The binder covers a patch near the C-terminal end of a bacterial 8-oxo-dGTP diphosphatase, where a β-strand lies beside a helical stretch and loops carrying both acidic and basic side chains.

Target sequence: MARAYARRVPYAPVLTTLAYVVRDGQVLMCHRIARDTDEQYGKWNGLGGKLEQSEDAAAGIIRELAEEAGIVPTAMTLRGTLNWPGFSGPDGHVFGLVFLVTAFEGEPPQRNVEGELRWVPLEDLMDLDMWEGDRHFLPLLFDDDPRPFHAVIPYAAGRPTGVTVTRL

Starting design, an 88-residue minibinder: DDDDDAGFSDREYKTFLALFELLAAGGVKLSITYRNPRHTVTATILSDDPDNPEFELDVQANPGSPATEEDVERVRRRARRDLAKILQ

Structure prediction before any mutation:
Amino acid sequence: MARAYARRVPYAPVLTTLAYVVRDGQVLMCHRIARDTDEQYGKWNGLGGKLEQSEDAAAGIIRELAEEAGIVPTAMTLRGTLNWPGFSGPDGHVFGLVFLVTAFEGEPPQRNVEGELRWVPLEDLMDLDMWEGDRHFLPLLFDDDPRPFHAVIPYAAGRPTGVTVTRL
Amino acid sequence: DDDDDAGFSDREYKTFLALFELLAAGGVKLSITYRNPRHTVTATILSDDPDNPEFELDVQANPGSPATEEDVERVRRRARRDLAKILQ
Repeated sequence: MARAYARRVPYAPVLTTLAYVVRDGQVLMCHRIARDTDEQYGKWNGLGGKLEQSEDAAAGIIRELAEEAGIVPTAMTLRGTLNWPGFSGPDGHVFGLVFLVTAFEGEPPQRNVEGELRWVPLEDLMDLDMWEGDRHFLPLLFDDDPRPFHAVIPYAAGRPTGVTVTRL
Repeated sequence: DDDDDAGFSDREYKTFLALFELLAAGGVKLSITYRNPRHTVTATILSDDPDNPEFELDVQANPGSPATEEDVERVRRRARRDLAKILQ
């Protein structure tokens, strides 16, 4: 009786938050150059990180923005959700909640513990050397549709094997 | 607009094309699906040969959509043309 349903293994991805902070047609990006042992060394990211046990996604991204960029968001929306099965290998799954921040208090420093913070024009984002998992959703992030996106981007061998996007 | 009975708005279509272009450059067989309440559009890249790209396109009205077969076929024809152009 109990054995049958106990054989189902729940999907258990690493939960992450991402924020893209926009000001005057530019996005605040982190150039990861603090440590050459970083898996993402030399790559450009939005801000964010892993969700902590006691946090909802909003609390998590507010903490990450304070820690990484010294800012407090004052206008922020959930831009979408992303599921990356296999992103970190066959059993390495990531699920992310993506926020767009359009107003904030504070001024980002030029550097943080991960590297340099720079304002990059929106039109130049596709030219940045970004981690594959970030690059593959940029068309969803800044399109002119105000609805949140919901997407699955499965990975094998470091490459996407498909993209499924839902908008309601 | 987004509530058009023909059902796949220009903004959604533009996003679908951008996803296709980005992922098709990877040179692997994959599927890109965009779903809204009225339609599901899937493009599947069938060839891993960059000199001879092939794709398949499936456009469906979702259950309960008021879209007609003619509406769906119009979307399918437009998409087939534009996706082929991206692969050229």

All structures and binding outcomes here come from computational prediction, not from experiment.

At the start, the binder's first strand pairs through its backbone with the target's Val163 to Arg167. Its first helix lies across the target's His136 and Pro139 and reaches Asp144, Asp145 and Arg147. Below, residues numbered above 100 belong to the target and the rest to the binder. Each round modifies the template, meaning the best design so far.

## Round 1: positions 11 and 28

Arginine 11 goes to alanine, and valine 28 to glutamine. In the binder's first helix, Arg11 rests against the target's Asp144 and Asp145 and forms a salt bridge with Asp144. Val28, in the following loop, only grazes Pro160.

The pair is predicted to enhance affinity and becomes the template. Ala11 still touches Asp144, while Gln28 hydrogen-bonds to Arg159 and the backbone of Pro160. These bonds may outweigh the lost salt bridge, but the two substitutions cannot be credited separately.

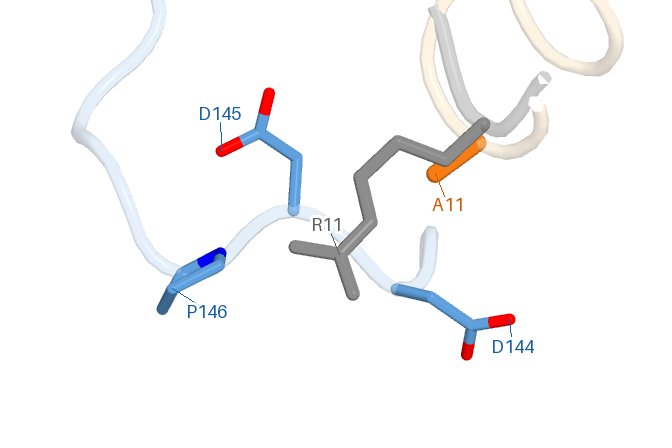
Arginine 11 to alanine near Asp144, Asp145 and Pro146, with the old side chain gray, the new one orange and target residues blue. Here and below, any dashes link polar atoms that lie close in one sampled model; some don't hold up in repeat predictions, and the text doesn't count them.

## Round 2: position 23

Leucine 23, in the first helix, goes to asparagine. The leucine lies against the target's His136 and Val163.

Predicted association is favored over the template, and Asn23 is carried forward. Its amide hydrogen-bonds to His136, suggesting that this histidine welcomes a polar partner. Nearby, the binder's Ser31 gains a backbone bond to Thr161 and Ile32 settles onto Val163, although Ala11 and Thr15 lose some packing.

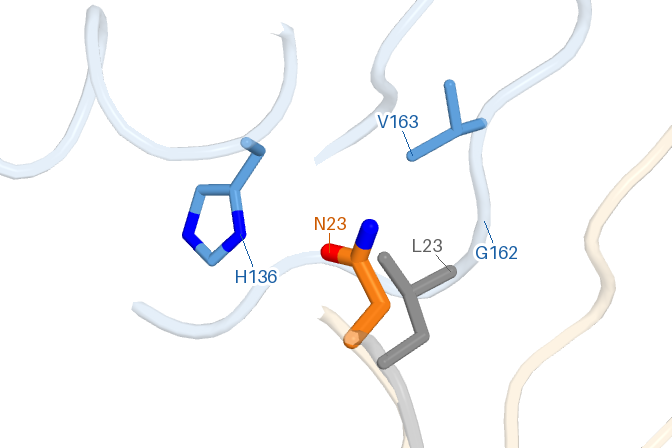
Leucine 23 to asparagine, with the target's His136, Gly162 and Val163.

## Round 3: position 15

Threonine 15 goes to valine. This helix residue hydrogen-bonds to the target's Asp143.

The substitution loosens modelled binding sharply and is dropped. Val15 sits against Leu140 and Asp143 but cannot form the hydrogen bond. The binder's Leu19 also loses Leu140, and Tyr34 its bond to Arg167. Valine is nearly the same shape as threonine, so the missing hydroxyl is the likely cause.

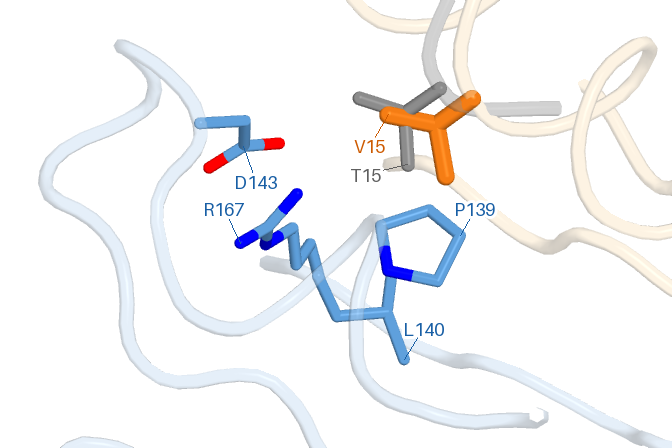
Threonine 15 to valine, with the target's Pro139, Leu140, Asp143 and Arg167.

## Round 4: position 32

Isoleucine 32, in the binder's first strand, goes to valine. The isoleucine presses on the target's Val163.

Binding is expected to decrease, so the template stands. One carbon shorter, Val32 hardly reaches Val163, which probably leaves the hydrophobic packing between the strands less complete.

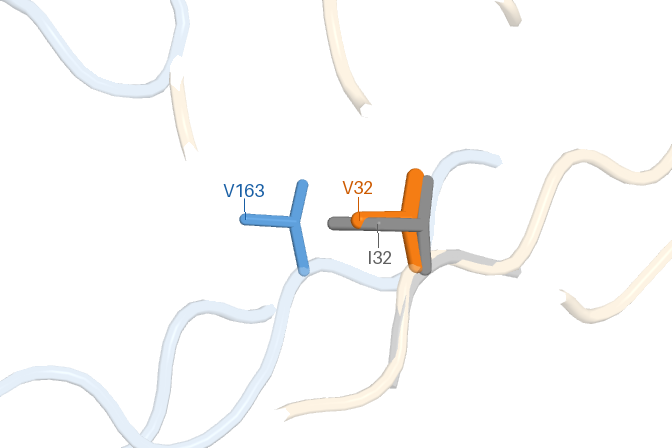
Isoleucine 32 to valine beside the target's Val163.

## Round 5: position 12

Glutamate 12 goes to aspartate. From the first helix, the glutamate forms a salt bridge with the target's Arg147 but also comes close to the negatively charged Asp145.

The computed verdict is a gain, and Asp12 joins the template. The shorter acid keeps the salt bridge without crowding Asp145, which plausibly relieves repulsion. Other helix contacts shift too. Thr15 trades its hydrogen bond to Asp143 for one to Arg167 and meets Leu140, Leu19 moves from Pro139 to Val165, and Ala18 leaves Pro139.

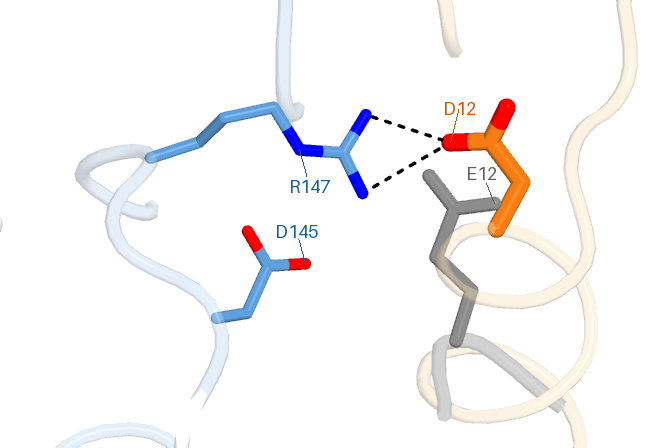
Glutamate 12 to aspartate, with the target's Asp145 and Arg147.

## Round 6: positions 18, 22 and 37

Alanine 18 goes to serine, leucine 22 to valine, and proline 37 to alanine. In the helix, Ala18 has no consistent partner and Leu22 lies on the target's Pro139. Pro37, just past the strand, rests on Leu168.

Together they are predicted to enhance affinity, and all three are kept. Val22 packs against Arg135 and His136, while Ser18 brushes Pro139 and Leu140, and Ala37 brushes Arg167 and Leu168. Thr15 adds packing on Arg167, and Gln28 regains its bond to the Pro160 backbone. A smaller residue at 22 may let the helix seat better, though its share is not isolated.

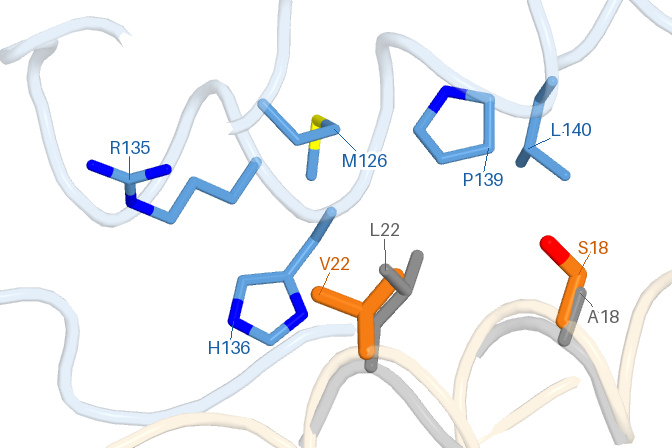
Leucine 22 to valine and alanine 18 to serine, with the target's Met126, Arg135, His136, Pro139 and Leu140.

## Round 7: positions 11 and 28

Alanine 11 goes to glutamine, and glutamine 28 back to valine. Ala11 only skims the target's Asp145 and Arg147, while Gln28 hydrogen-bonds to the Pro160 backbone.

Modelled association is disfavored relative to the template, and neither substitution is kept. Gln11 reaches Asp145, but Val28 makes only glancing contact with Arg159 and Pro160. Val22 and Leu30 both lose His136, though Asn23 bonds to its backbone and the helix picks up Pro139 and Leu140. With round 1, this suggests that a polar residue suits position 28, although position 11 changes both times.

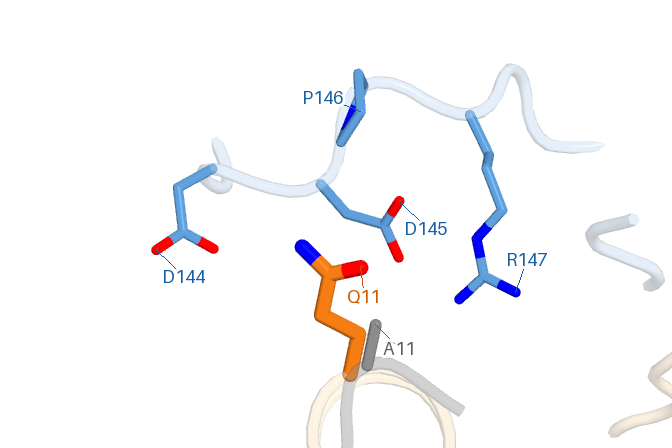
Alanine 11 to glutamine, with the target's Asp144, Asp145, Pro146 and Arg147.

## Round 8: positions 11, 14 and 22

Alanine 11 goes to glutamate, lysine 14 to isoleucine, and valine 22 to isoleucine. Along the helix, Ala11 lightly touches the target's Asp145 and Arg147, Lys14 forms a salt bridge with Asp144, and Val22 lies on Arg135 and His136.

The combination greatly loosens predicted binding and is discarded. Glu11 remains peripheral, Ile14 finds no steady partner, and Ile22 adds Pro139, while Thr15 loses its packing on Arg167. Removing a positive charge and adding a negative one beside the target's acidic loop is a plausible cause, but no single substitution can be blamed.

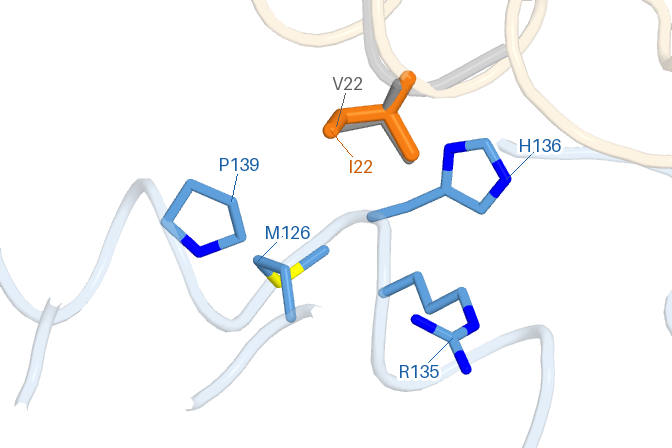
Valine 22 to isoleucine, with the target's Met126, Arg135, His136 and Pro139.

## Round 9: position 11

Alanine 11 goes to serine. The alanine sits at the fringe of the interface, just touching the target's Asp145 and Arg147.

Binding is expected to stay about level, and the template keeps alanine. Ser11 makes the same faint contacts, so its hydroxyl apparently finds nothing useful to do.

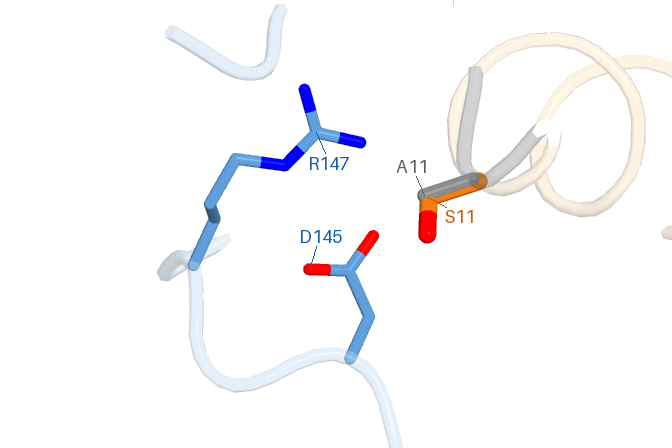
Alanine 11 to serine, with the target's Asp145 and Arg147.

## Round 10: position 30

Leucine 30 goes to serine. From the loop before the binder's strand, the leucine nestles among the target's His136, Pro160, Thr161 and Gly162.

The computed verdict is a loss, and Leu30 stays. Ser30 holds no lasting contact, and Gln28 loses its bond to Pro160. The leucine probably both fills this hollow and steadies the binder's loop.

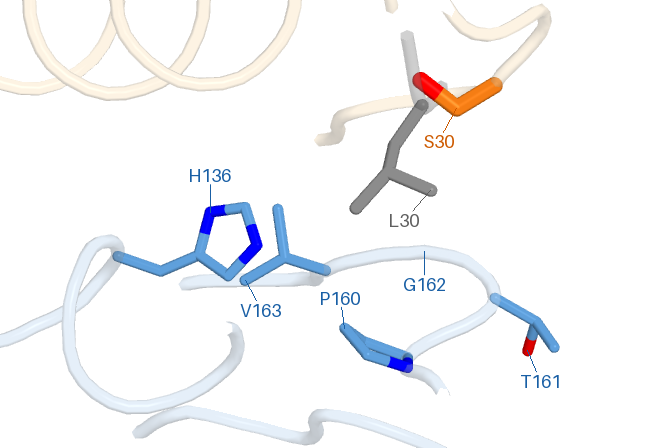
Leucine 30 to serine, with the target's His136 and Pro160 through Val163.

## Round 11: position 28

Glutamine 28 goes to glutamate. The glutamine's amide donates a hydrogen bond to the backbone of the target's Pro160.

The substitution is predicted to be roughly neutral for affinity and is not adopted. Glu28 lies against Arg159 and forms a salt bridge with it instead. One polar interaction seems to replace another of similar worth.

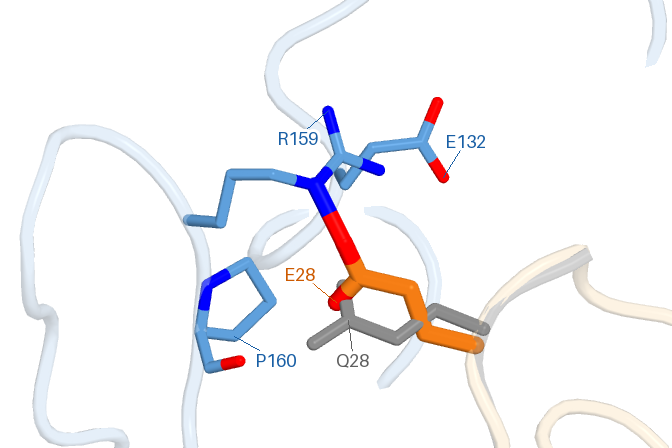
Glutamine 28 to glutamate, with the target's Glu132, Arg159 and Pro160.

## Round 12: position 34

Tyrosine 34 goes to glutamate. In the binder's strand, the tyrosine lies across the target's Val165 and Arg167.

Predicted association is strongly disfavored, and the template is unchanged. The variant cannot be placed reliably on the target, so there are no new contacts to interpret. A nearby arginine might seem to invite an acid, but the ring's broad packing surface probably matters more, and glutamate is a poor partner for valine.

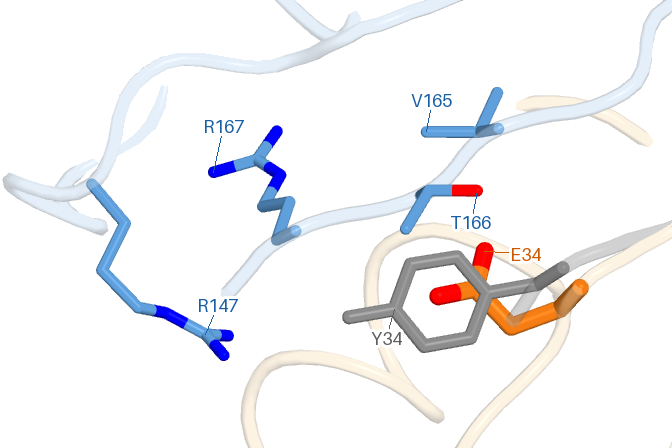
Tyrosine 34 to glutamate, with the target's Arg147, Val165, Thr166 and Arg167.

## Round 13: positions 12 and 35

Aspartate 12 goes to leucine, and arginine 35 to asparagine. Asp12 holds the salt bridge to the target's Arg147. Arg35, in the strand, pairs through its backbone with Val165 and Arg167, and both packs against and hydrogen-bonds to Thr166.

The pair loosens modelled binding severely and is set aside. Again, no dependable binding arrangement emerges. Leucine cannot form the salt bridge, and asparagine is generally a weak strand former, so either could contribute.

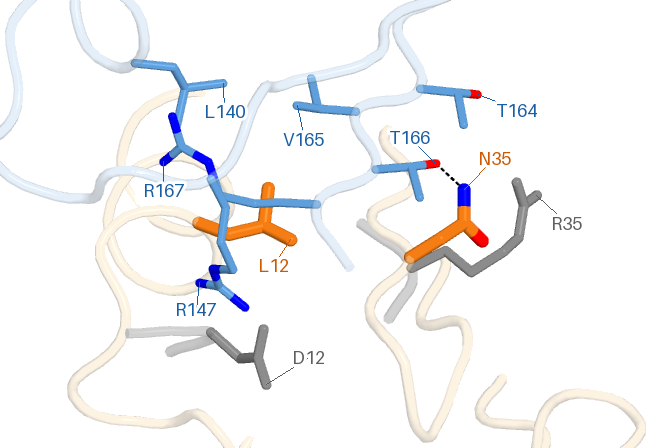
Arginine 35 to asparagine and aspartate 12 to leucine, with the target's Leu140, Arg147 and Thr164 through Arg167.

## Round 14: positions 11, 19 and 35

Alanine 11 goes to methionine, leucine 19 to isoleucine, and arginine 35 to isoleucine. Ala11 is at the edge of the target's acidic loop, Leu19 reaches from the helix to Val165, and Arg35 bonds to Thr166 alongside its backbone pairing.

Binding is expected to decrease substantially, and none is retained. Met11 packs along Asp144 to Pro146, and Ile19 adds Leu140. Ile35 keeps the backbone pairing and touches Thr164 and Thr166, but lacks the side-chain hydrogen bond. Val22 and Leu30 lose His136, while Val22 gains Pro139, Asn23 packs on His136 and Tyr34 bonds to Arg147. With so much gained as well as lost, the contacts do not readily explain the large drop.

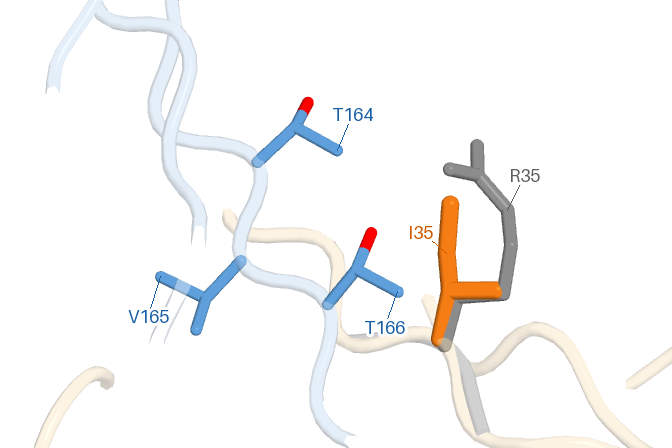
Arginine 35 to isoleucine, with the target's Thr164, Val165 and Thr166.

## Round 15: positions 15, 30 and 35

Threonine 15 goes to tyrosine, leucine 30 to glutamine, and arginine 35 to glutamine. Thr15 touches the target's Leu140 and hydrogen-bonds to Arg167, Leu30 fills the hollow between His136 and the Pro160 loop, and Arg35 pairs with the target's strand and bonds to Thr166.

The computed verdict is a heavy loss, and the template stands. Tyr15 lies against Leu140, Asp143 and Asp145 with no bond to Arg167, and Gln30 only skims Pro160 and Thr161. Gln35 preserves the arginine's contacts. Positions 15 and 30 are the likelier culprits, since each also suffers when changed alone.

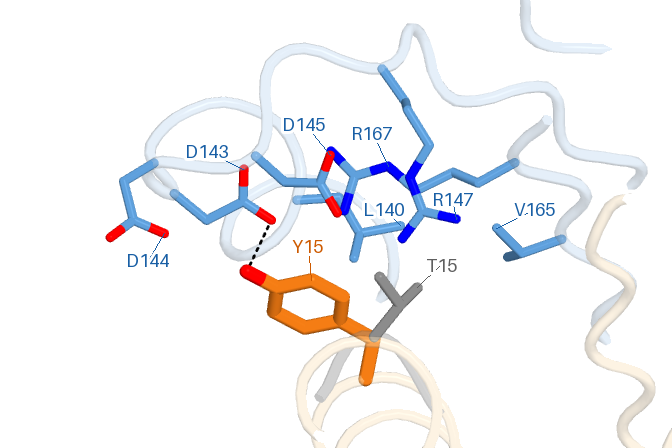
Threonine 15 to tyrosine, with target residues including Leu140, Asp143, Asp145 and Arg167.

## What the predictions favor

The best design is the template from round 6. It differs from the start by Ala11, Asp12, Ser18, Val22, Asn23, Gln28 and Ala37, and is predicted to bind far better, through a confidently modelled interface.

Final design: DDDDDAGFSDADYKTFLSLFEVNAAGGQKLSITYRNARHTVTATILSDDPDNPEFELDVQANPGSPATEEDVERVRRRARRDLAKILQ

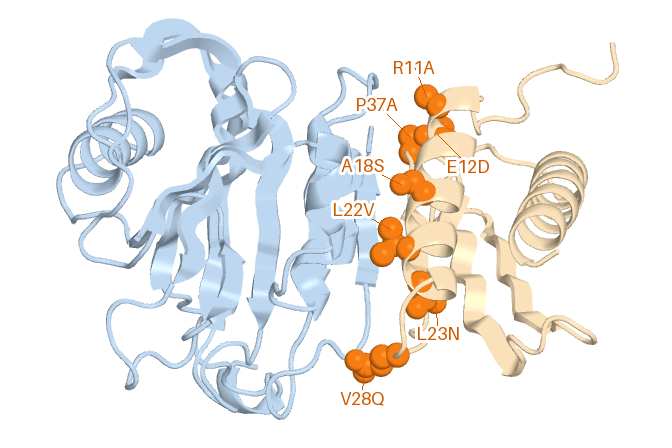
The final complex, with the target pale blue, the binder pale orange and side chains that differ from the start as orange spheres.

The predictions favor a binder whose residues 31, 33 and 35 pair through the backbone with the target's strand from Val163 to Arg167. Hydrophobic bulk supports that pairing: Leu30 between His136 and Pro160, Ile32 on Val163, and Tyr34 across Val165 and Arg167. Arg35 bonds to Thr166 and is the cautious choice, though it is never replaced on its own.

On the binder's helix, they favor a short acid at 12 that reaches Arg147 while clearing Asp145, and a small hydroxyl-bearing residue at 15. Asparagine is preferred to leucine at 23, although its bond to His136 is not a steady feature of the final model. Lys14 against Asp144, Leu19 on Val165 and Val22 on Arg135 and His136 are worth keeping, on evidence from combined substitutions only. Position 11 accepts alanine or serine, and loop position 28 accepts glutamine or glutamate.

The predictions argue against valine at 15, smaller side chains at 30 or 32, and an acid in place of Tyr34. They also suggest caution about adding negative charge near the target's Asp144 and Asp145, or giving up the salt bridges there and at Arg147 for hydrophobic side chains.